Client: The target is SH3 domain-binding glutamic acid-rich-like protein 1, from Percomorphaceae: MVIKVYIASSSGSTSIKKQQQDVMGFLAANKIEFEECDIAANEANRKWMRENVPEESRPATGNPLPPQIFNESKYCGEAEALAKKEQQ

The starting binder is a nanobody, numbered sequentially along its chain: QVKLEESGGGLVQAGGSLRLSCAASGSTSLIYSMGWFRQAPGKEREFVADINFIGGRTYYADSVKGRFTIYRDNYKNTVYLQMNSLKPEDTAVYYCNARSFAAPGSYWGQGTQVTVSS

Predicted complex (target, then binder):
């Protein structure tokens, strides 16, 4: 199990900053090791994140925003979207 | 491994209330959300509600907003679904779902029947 968290180290958004803190806090509290993948300074990370968020979990407009969590390459996302995908 | 045990289903008159419970046991530290889906006869399983343990946000299907409330026990891996103002169309088997970082990533309960009579 290799958990990767895609984050923006220099986000101007208070909402994104809080969500990233919530993810880090949850992982630390549960003693889950993870790798940070910064998308602000690393275009390869940004491209990979945007390409690998499932269609069902993408915003109606624009690109997926950080934070995003993957176990290896498996997306760890919202229950409604993932359950619909599992029914296929 | 994770086991999910639902309880609280039953028969209730329209306008009534029920509270469903889902208790998770086993390797629960990797669970990052728990929620509820439902399936009526002849229909696809549909999303009802979810609570994300990361940040504590809750999500609801439009059909239940304002009537149903999902919440988590602070000391247990248990989530509750308070269902108020029940309608006959809420009649379904309600399934608990847990999302985990551990494979296979998703766990389902056996379901509990909720029947709302007019």
């Amino acid at each position: 199990m290799v958990i990767k968290v895609y984050i923006a180290s220099s986000s101007g958004s208070t909402s994104i900053k809080k969500q990233q803190q919530d993810v880090m806090g949850f992982l630390a509290a549960n003693k889950i090791e993870f790798e940070e993948c910064d998308i602000a300074a690393n275009e390869a990370n940004r491209k990979w994140m945007r390409e690998n968020v499932p269609e069902e979990s993408r915003p109606a407009t624009g690109n997926p925003l950080p934070p995003q969590i993957f176990n290896e390459s498996k997306y760890c996302g919202e229950a409604e979207a993932l359950a619909k995908k599992e029914q296929q | 491994q994770v086991k999910l045990e639902e309880s609280g289903g039953g028969l209730v008159q329209a306008g009534g209330s029920l509270r469903l419970s889902c208790a998770a046991s086993g390797s629960t530290s990797l669970i990052y959300s728990m929620g509820w889906f439902r399936q009526a006869p002849g229909k696809e399983r549909e999303f009802v509600a979810d609570i994300n343990f990361i940040g504590g946000r809750t999500y609801y299907a439009d059909s239940v907003k304002g009537r149903f409330t999902i919440y988590r026990d602070n000391y247990k891996n248990t989530v509750y679904l308070q269902m108020n103002s029940l309608k006959p169309e809420d009649t379904a088997v309600y399934y608990c779902n847990a999302r985990s970082f551990a494979a296979p990533g998703s766990y389902w309960g056996q379901g509990t029947q909720v029947t709302v009579s007019s």

Consultant: All structures and binding effects here are predicted; none is measured.

Client: True or false: F53Y with S106I would boost the binder's affinity.

Consultant: False; predicted affinity drops sharply. In CDR2, Tyr53 rests against target Phe26 as Phe53 does, while in CDR3, Ile106 gives up serine's faint contact with target Glu86. The binder shifts, forming a salt bridge from its Arg57 to target Glu80 but losing packing on target Cys76 and Ala79. Neither mutation can be blamed alone. The starting design remains our template, the best so far.

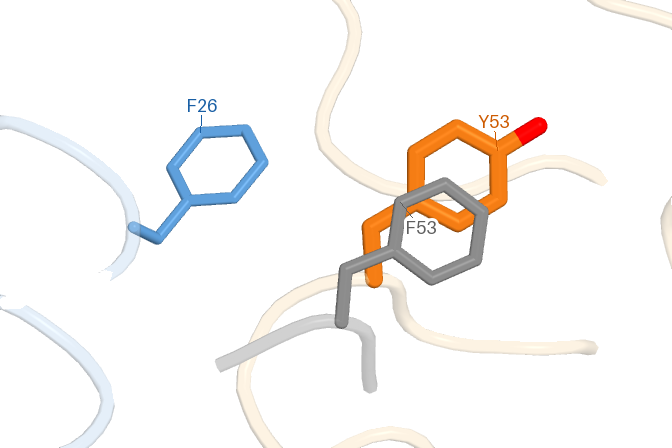
F53Y beside target Phe26, with the old side chain gray, the new one orange and the target blue. Only one of the repeated predictions is pictured each time, with dashes for its possible hydrogen bonds; the text goes by what most predictions agree on, which may be fewer bonds.

Client: Is I54E with N97K bad news for binding?

Consultant: Yes, very bad news, with no reliable binding pose predicted. The template's Ile54, in CDR2, lies against target Asp22, Val23 and Phe26, where a glutamate plausibly suffers from both greasy surroundings and a nearby negative charge. N97K also adds charge, at a CDR3 position that grazes target Ala79.

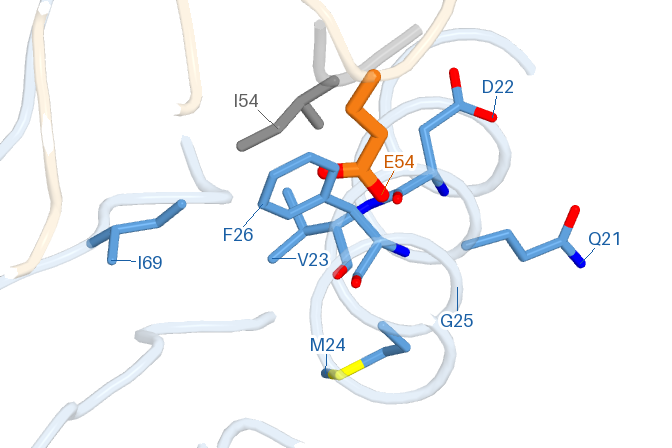
I54E laid onto the template's pose, near target Asp22, Val23 and Phe26.

Client: Is the candidate with F53R and Y59H an improvement over the template?

Consultant: No, it's a large predicted step backward, and its placement is uncertain. Arginine replaces the ring that meets target Phe26 with a flexible, charged chain. That may matter more than changing CDR2's Tyr59, which has no consistent target contact.

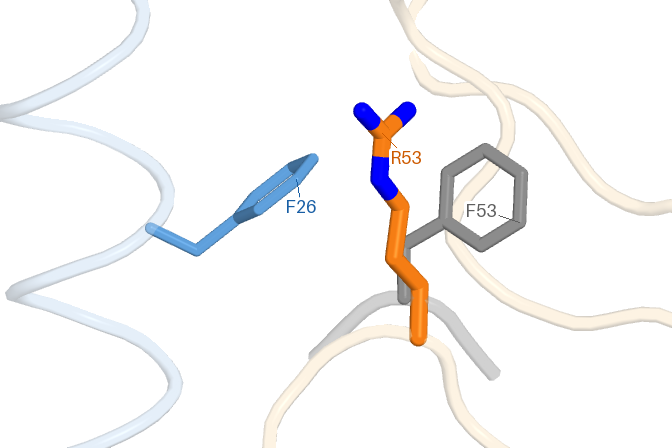
F53R beside target Phe26.

Client: Would you expect F53I with I54V to destabilise the complex?

Consultant: Yes, it is likely much destabilised, and no dependable pose is predicted. Both side chains stay hydrophobic but shrink, suggesting that the target helix bearing Val23 and Phe26 needs size and shape as well as greasiness.

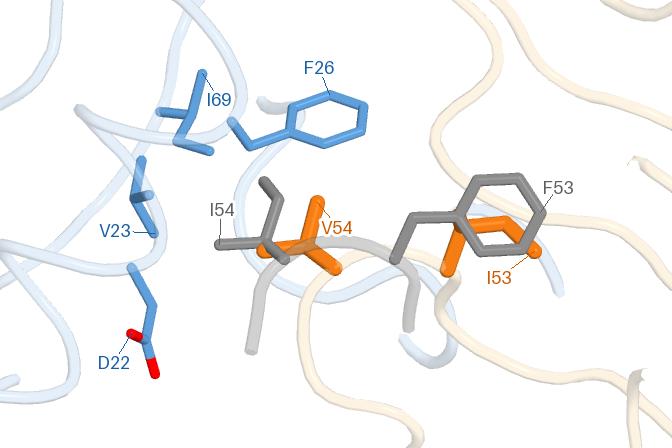
F53I and I54V with target Asp22, Val23, Phe26 and Ile69.

Client: Say the binder carries D50N and R99I. Gain, loss, or no real change?

Consultant: No real change is predicted. In CDR3, Ile99 loses arginine's salt bridge to target Glu86 but keeps contact with target Leu82 and adds Ala79. In CDR2, Asn50 still meets Ala79, and Asn52 gains a hydrogen bond to target Glu78. These changes may offset one another, and the template stays.

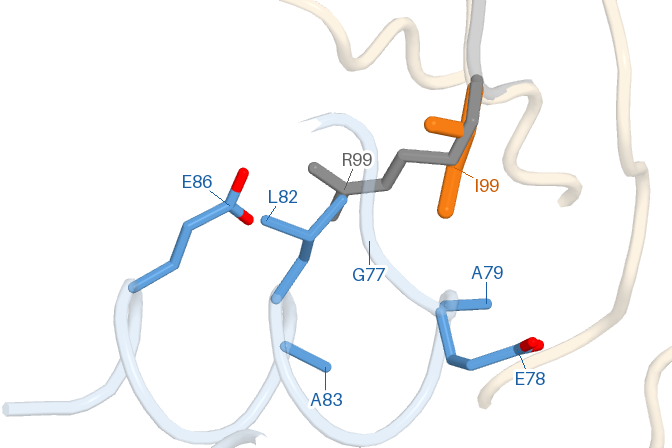
R99I among target Ala79, Leu82 and Glu86.

Client: What's the effect of L30M with S106H on binding?

Consultant: Negative, and strongly so in the prediction. Met30, in CDR1, keeps leucine's contacts with target Met1 and Ile32, and His106 hydrogen-bonds to target Glu86. However, the binder moves: its Asp50 leaves target Ala79, and its Pro104 loses a backbone hydrogen bond to target Lys74. The new contacts apparently don't compensate.

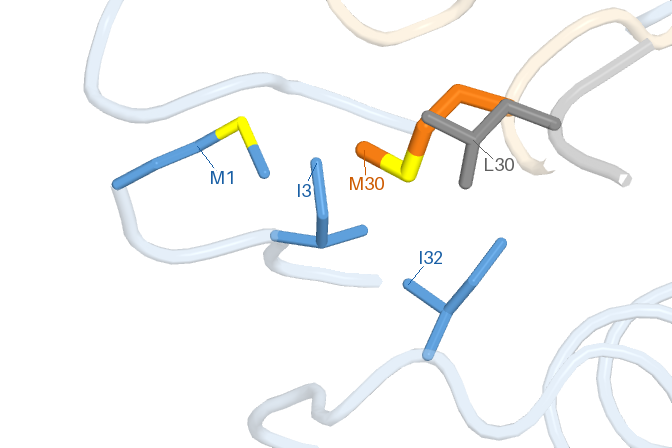
L30M with target Met1, Ile3 and Ile32.

Client: True or false: F53Y with S106G would raise affinity.

Consultant: False; computed affinity falls steeply. Tyr53 still meets target Phe26, but Gly106 has no stable contact, and the bond from binder Pro104 to target Lys74 disappears. Glycine may loosen CDR3, or the added hydroxyl at binder position 53 may fit poorly.

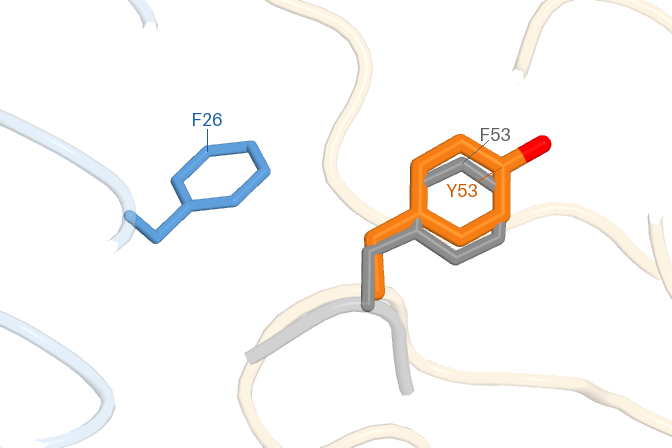
F53Y next to target Phe26.

Client: Is L30W with F53M bad news?

Consultant: Yes, predicted binding is far worse, with no trustworthy pose. Tryptophan may be too bulky for leucine's place against target Met1 and Ile32, while methionine removes the aromatic partner of target Phe26.

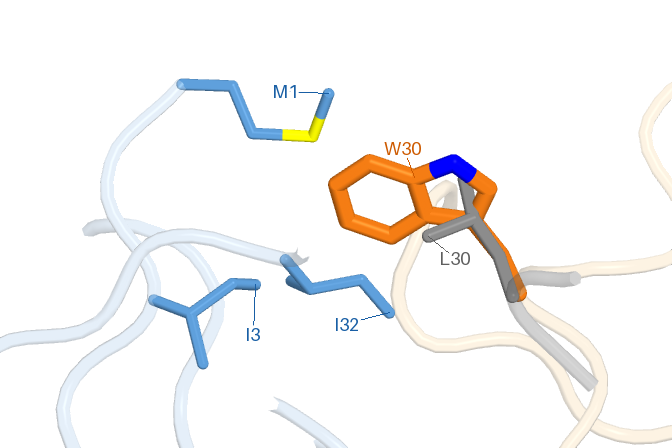
L30W with target Met1, Ile3 and Ile32.

Client: Does the candidate with S29R and S106R improve on the template?

Consultant: No, it's a predicted step backward. Both serines only brush the target, whereas Arg29, in CDR1, hydrogen-bonds to the backbone of target Asn30 and Lys31, and Arg106 forms a salt bridge with target Glu86. Yet the binder shifts, losing packing on target Cys76 and Ala79 and the bond to Lys74. Added polar contacts may cost more than they return when the fit changes.

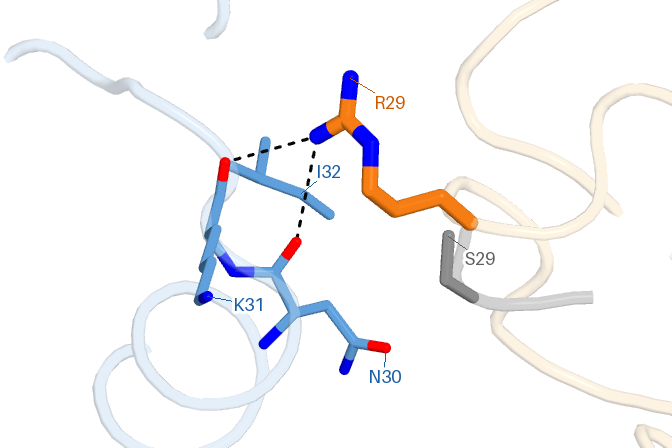
S29R beside target Asn30, Lys31 and Ile32.

Client: Would you expect F101L with G105T to destabilise the complex?

Consultant: Yes, the modelled complex is less stable. In CDR3, Phe101 reaches target Ile3, Phe26, Leu27, Ile32, Ile69 and Cys76. The smaller leucine retains only Cys76 and the backbone hydrogen bond to target Asn71. Thr105 loses glycine's slight contact with target Lys74, and the binder shifts, breaking its Pro104 bond to that residue. Either reduced packing or the loss of glycine's backbone freedom could be responsible.

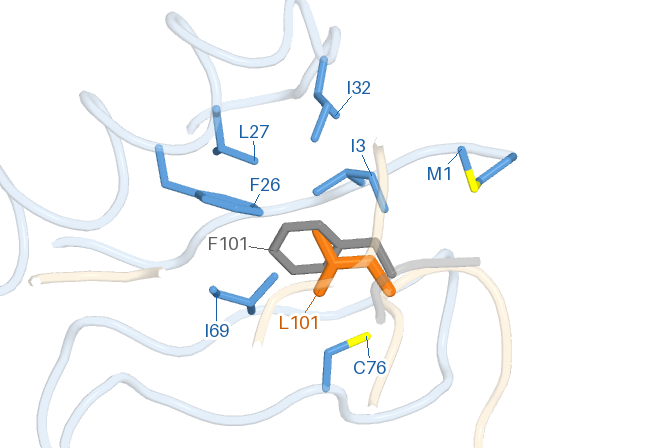
F101L among target Ile3, Phe26, Leu27, Ile32, Ile69 and Cys76.

Client: Suppose the binder has Y32W and G105Q. Gain, loss, or no real change?

Consultant: A large predicted loss. Tyr32, in CDR1, sits against target Phe26 and Cys76 and hydrogen-bonds to the backbone of Gly77. Tryptophan keeps Phe26 and reaches target Leu82 but loses the others, perhaps because it is bulkier and lacks the hydroxyl. Gln105 finds no lasting partner, and the pose changes.

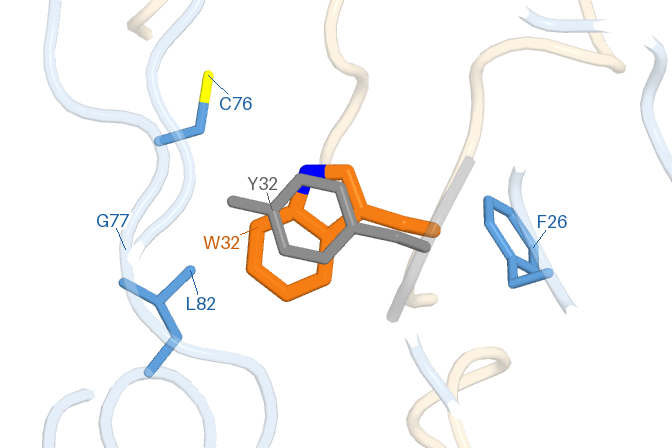
Y32W with target Phe26, Cys76, Gly77 and Leu82.

Client: What do S29K and G105Q do to binding?

Consultant: Negative, by a wide predicted margin. Lys29 bonds to the backbone of target Lys31 and leans on Ile32, but the binder moves, and its Tyr32, Asp50 and Phe101 each lose packing. Gln105 again has no steady contact. Every Gly105 replacement so far accompanies a shifted pose, hinting that glycine helps shape CDR3.

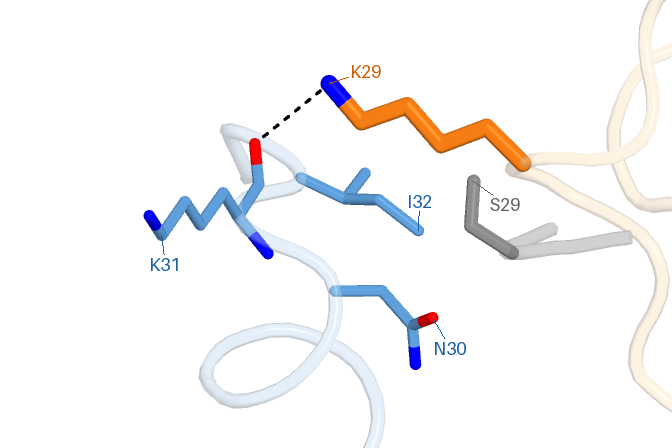
S29K beside target Asn30, Lys31 and Ile32.

Client: True or false: Y32M with G55D would boost affinity.

Consultant: False; expected affinity goes far down, and no convincing pose emerges. Methionine lacks tyrosine's ring and hydroxyl. Gly55, in CDR2, lies just beside target Asp22, so an aspartate there may be repelled.

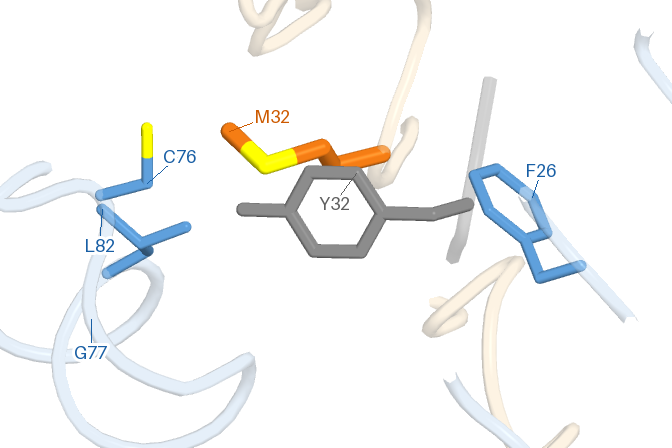
Y32M with target Phe26, Cys76, Gly77 and Leu82.

Client: Is L30G with G55D bad news for the binder?

Consultant: Yes, very bad news for predicted binding, again without a clear pose. Glycine removes the side chain that covers target Met1 and Ile32. The recurring G55D is also suspect, though neither candidate isolates it.

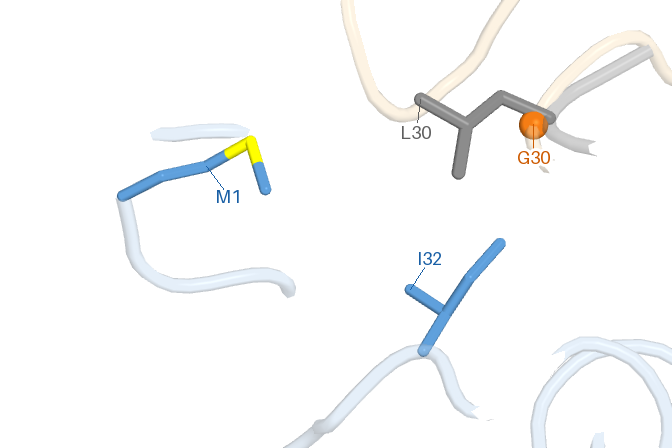
L30G beside target Met1 and Ile32.

Client: Is the candidate with I54D and R99S an improvement?

Consultant: No, it's a major predicted step backward, with its position unresolved. Like I54E, I54D brings an acid to a largely hydrophobic patch beside target Asp22. Ser99 cannot replace the salt bridge to target Glu86 and is probably too short to cover Leu82.

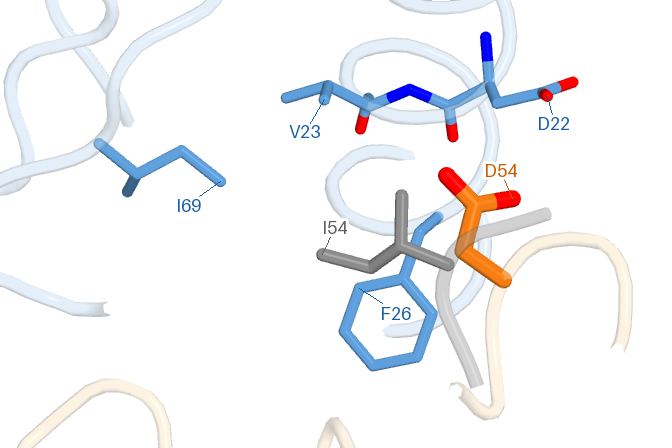
I54D laid onto the template's pose, near target Asp22, Val23 and Phe26.

Client: Would you expect I31K with P104D to destabilise the complex?

Consultant: Yes, severe destabilisation is predicted, though the contacts don't explain it. Lys31, in CDR1, skims target Phe26 as isoleucine does, and Asp104 keeps the backbone bond to target Lys74. Losing proline's rigidity in CDR3 is one possible cause.

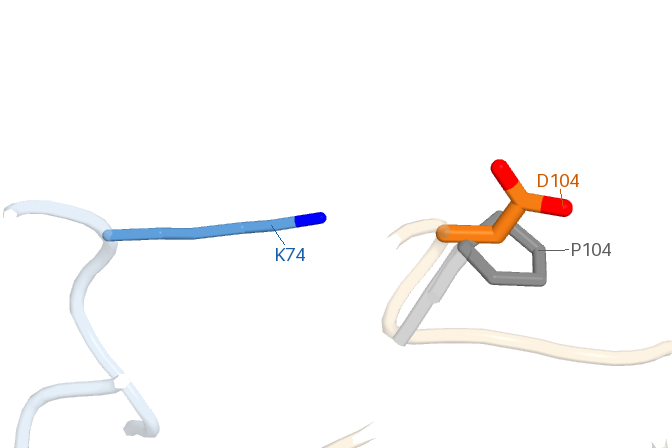
P104D beside target Lys74.

Client: Say I31E and D50Y go in. Gain, loss, or no real change?

Consultant: A heavy predicted loss, leaving no reliable pose to inspect. Glu31 would bring charge near target Phe26, and tyrosine may crowd the spot where binder Asp50 meets target Ala79.

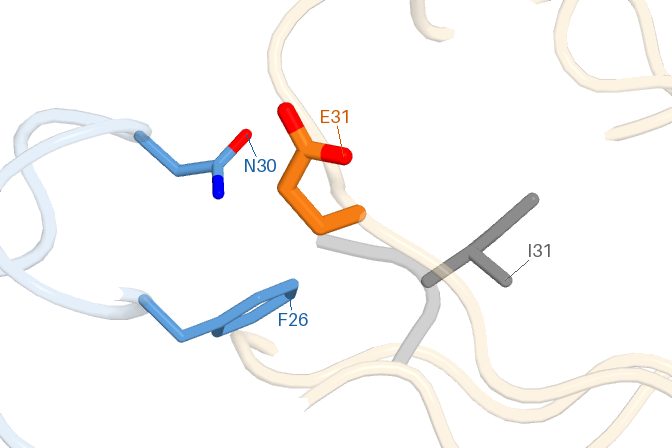
I31E laid onto the template's pose, near target Phe26 and Asn30.

Client: What's the effect of G55Y with R99L?

Consultant: Positive: predicted binding improves, and this candidate becomes the template. Where glycine hardly reaches target Asp22, Tyr55 lies along Gln19, Asp22 and Val23 on the target helix. Leu99 keeps contact with target Leu82 while giving up the Glu86 salt bridge. The ring plausibly covers unused surface, though the credit belongs to the pair.

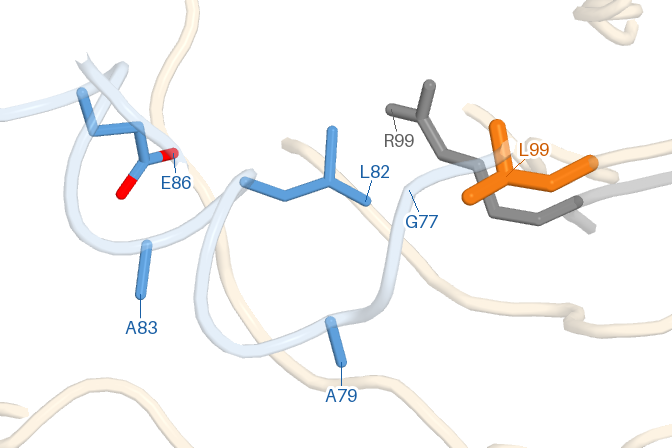
R99L among target Ala79, Leu82 and Glu86.

Client: True or false: adding Y59I and F101L to this template would boost affinity.

Consultant: True, predicted affinity goes up, and both mutations are kept. Ile59, like the tyrosine, only grazes target Glu78, but binder Arg57 gains a salt bridge to that glutamate. Leu101 again keeps only target Cys76 and the backbone bond to Asn71, so phenylalanine's wider reach appears dispensable here. The earlier setback with F101L may therefore reflect G105T or the different template.

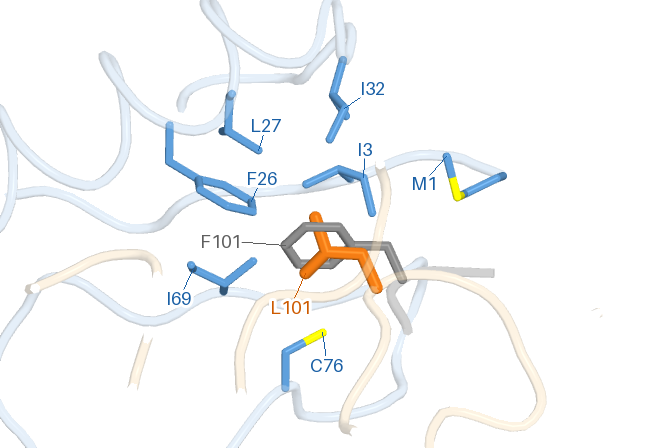
F101L with target Ile3, Phe26, Leu27, Ile32, Ile69 and Cys76.

Client: Which design is best overall?

Consultant: The one carrying G55Y, Y59I, R99L and F101L, which has a confidently modelled interface and is predicted to bind far better than the start: QVKLEESGGGLVQAGGSLRLSCAASGSTSLIYSMGWFRQAPGKEREFVADINFIYGRTIYADSVKGRFTIYRDNYKNTVYLQMNSLKPEDTAVYYCNALSLAAPGSYWGQGTQVTVSS

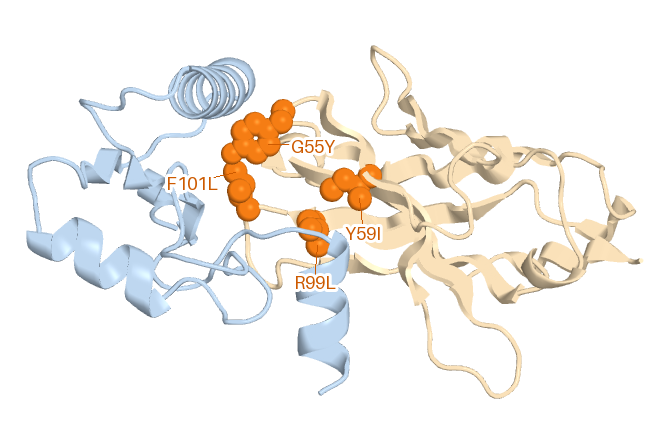
The final complex, with the target pale blue, the binder pale orange and side chains that differ from the start as orange spheres.

Client: So what does this target want from a binder?

Consultant: The predictions favor substantial, uncharged side chains against the target helix from Gln19 to Phe26, supplied by binder Ile54 and Tyr55. They also favor keeping binder Tyr32, whose ring spans target Phe26 and Cys76 while it hydrogen-bonds to Gly77, and a hydrophobic Leu30 against target Ile32.

Along the target helix from Ala79 to Glu86, the binder's framework aromatics Phe37, Phe47 and Trp108 provide packing, joined by a compact Asp50 and an aliphatic Leu99. Target Glu86 takes hydrogen bonds from binder Ser106 and Trp108 and seems to need no salt bridge, while target Glu78 pairs with binder Arg57. CDR3 holds target Asn71 and Lys74 through backbone bonds from positions 101 and 104, and leucine suffices at 101 in the final design.

The predictions disfavor acids at binder positions 54 and 55, long basic side chains at 29, and replacements of Pro104, Gly105 or Ser106. Every candidate that replaces binder Phe53 also fares badly, although it is not among the final design's main contacts. Because the mutations come in pairs, these preferences are inferences. Overall, the predictions favor added packing that preserves the pose over new polar contacts that come with a displaced binder.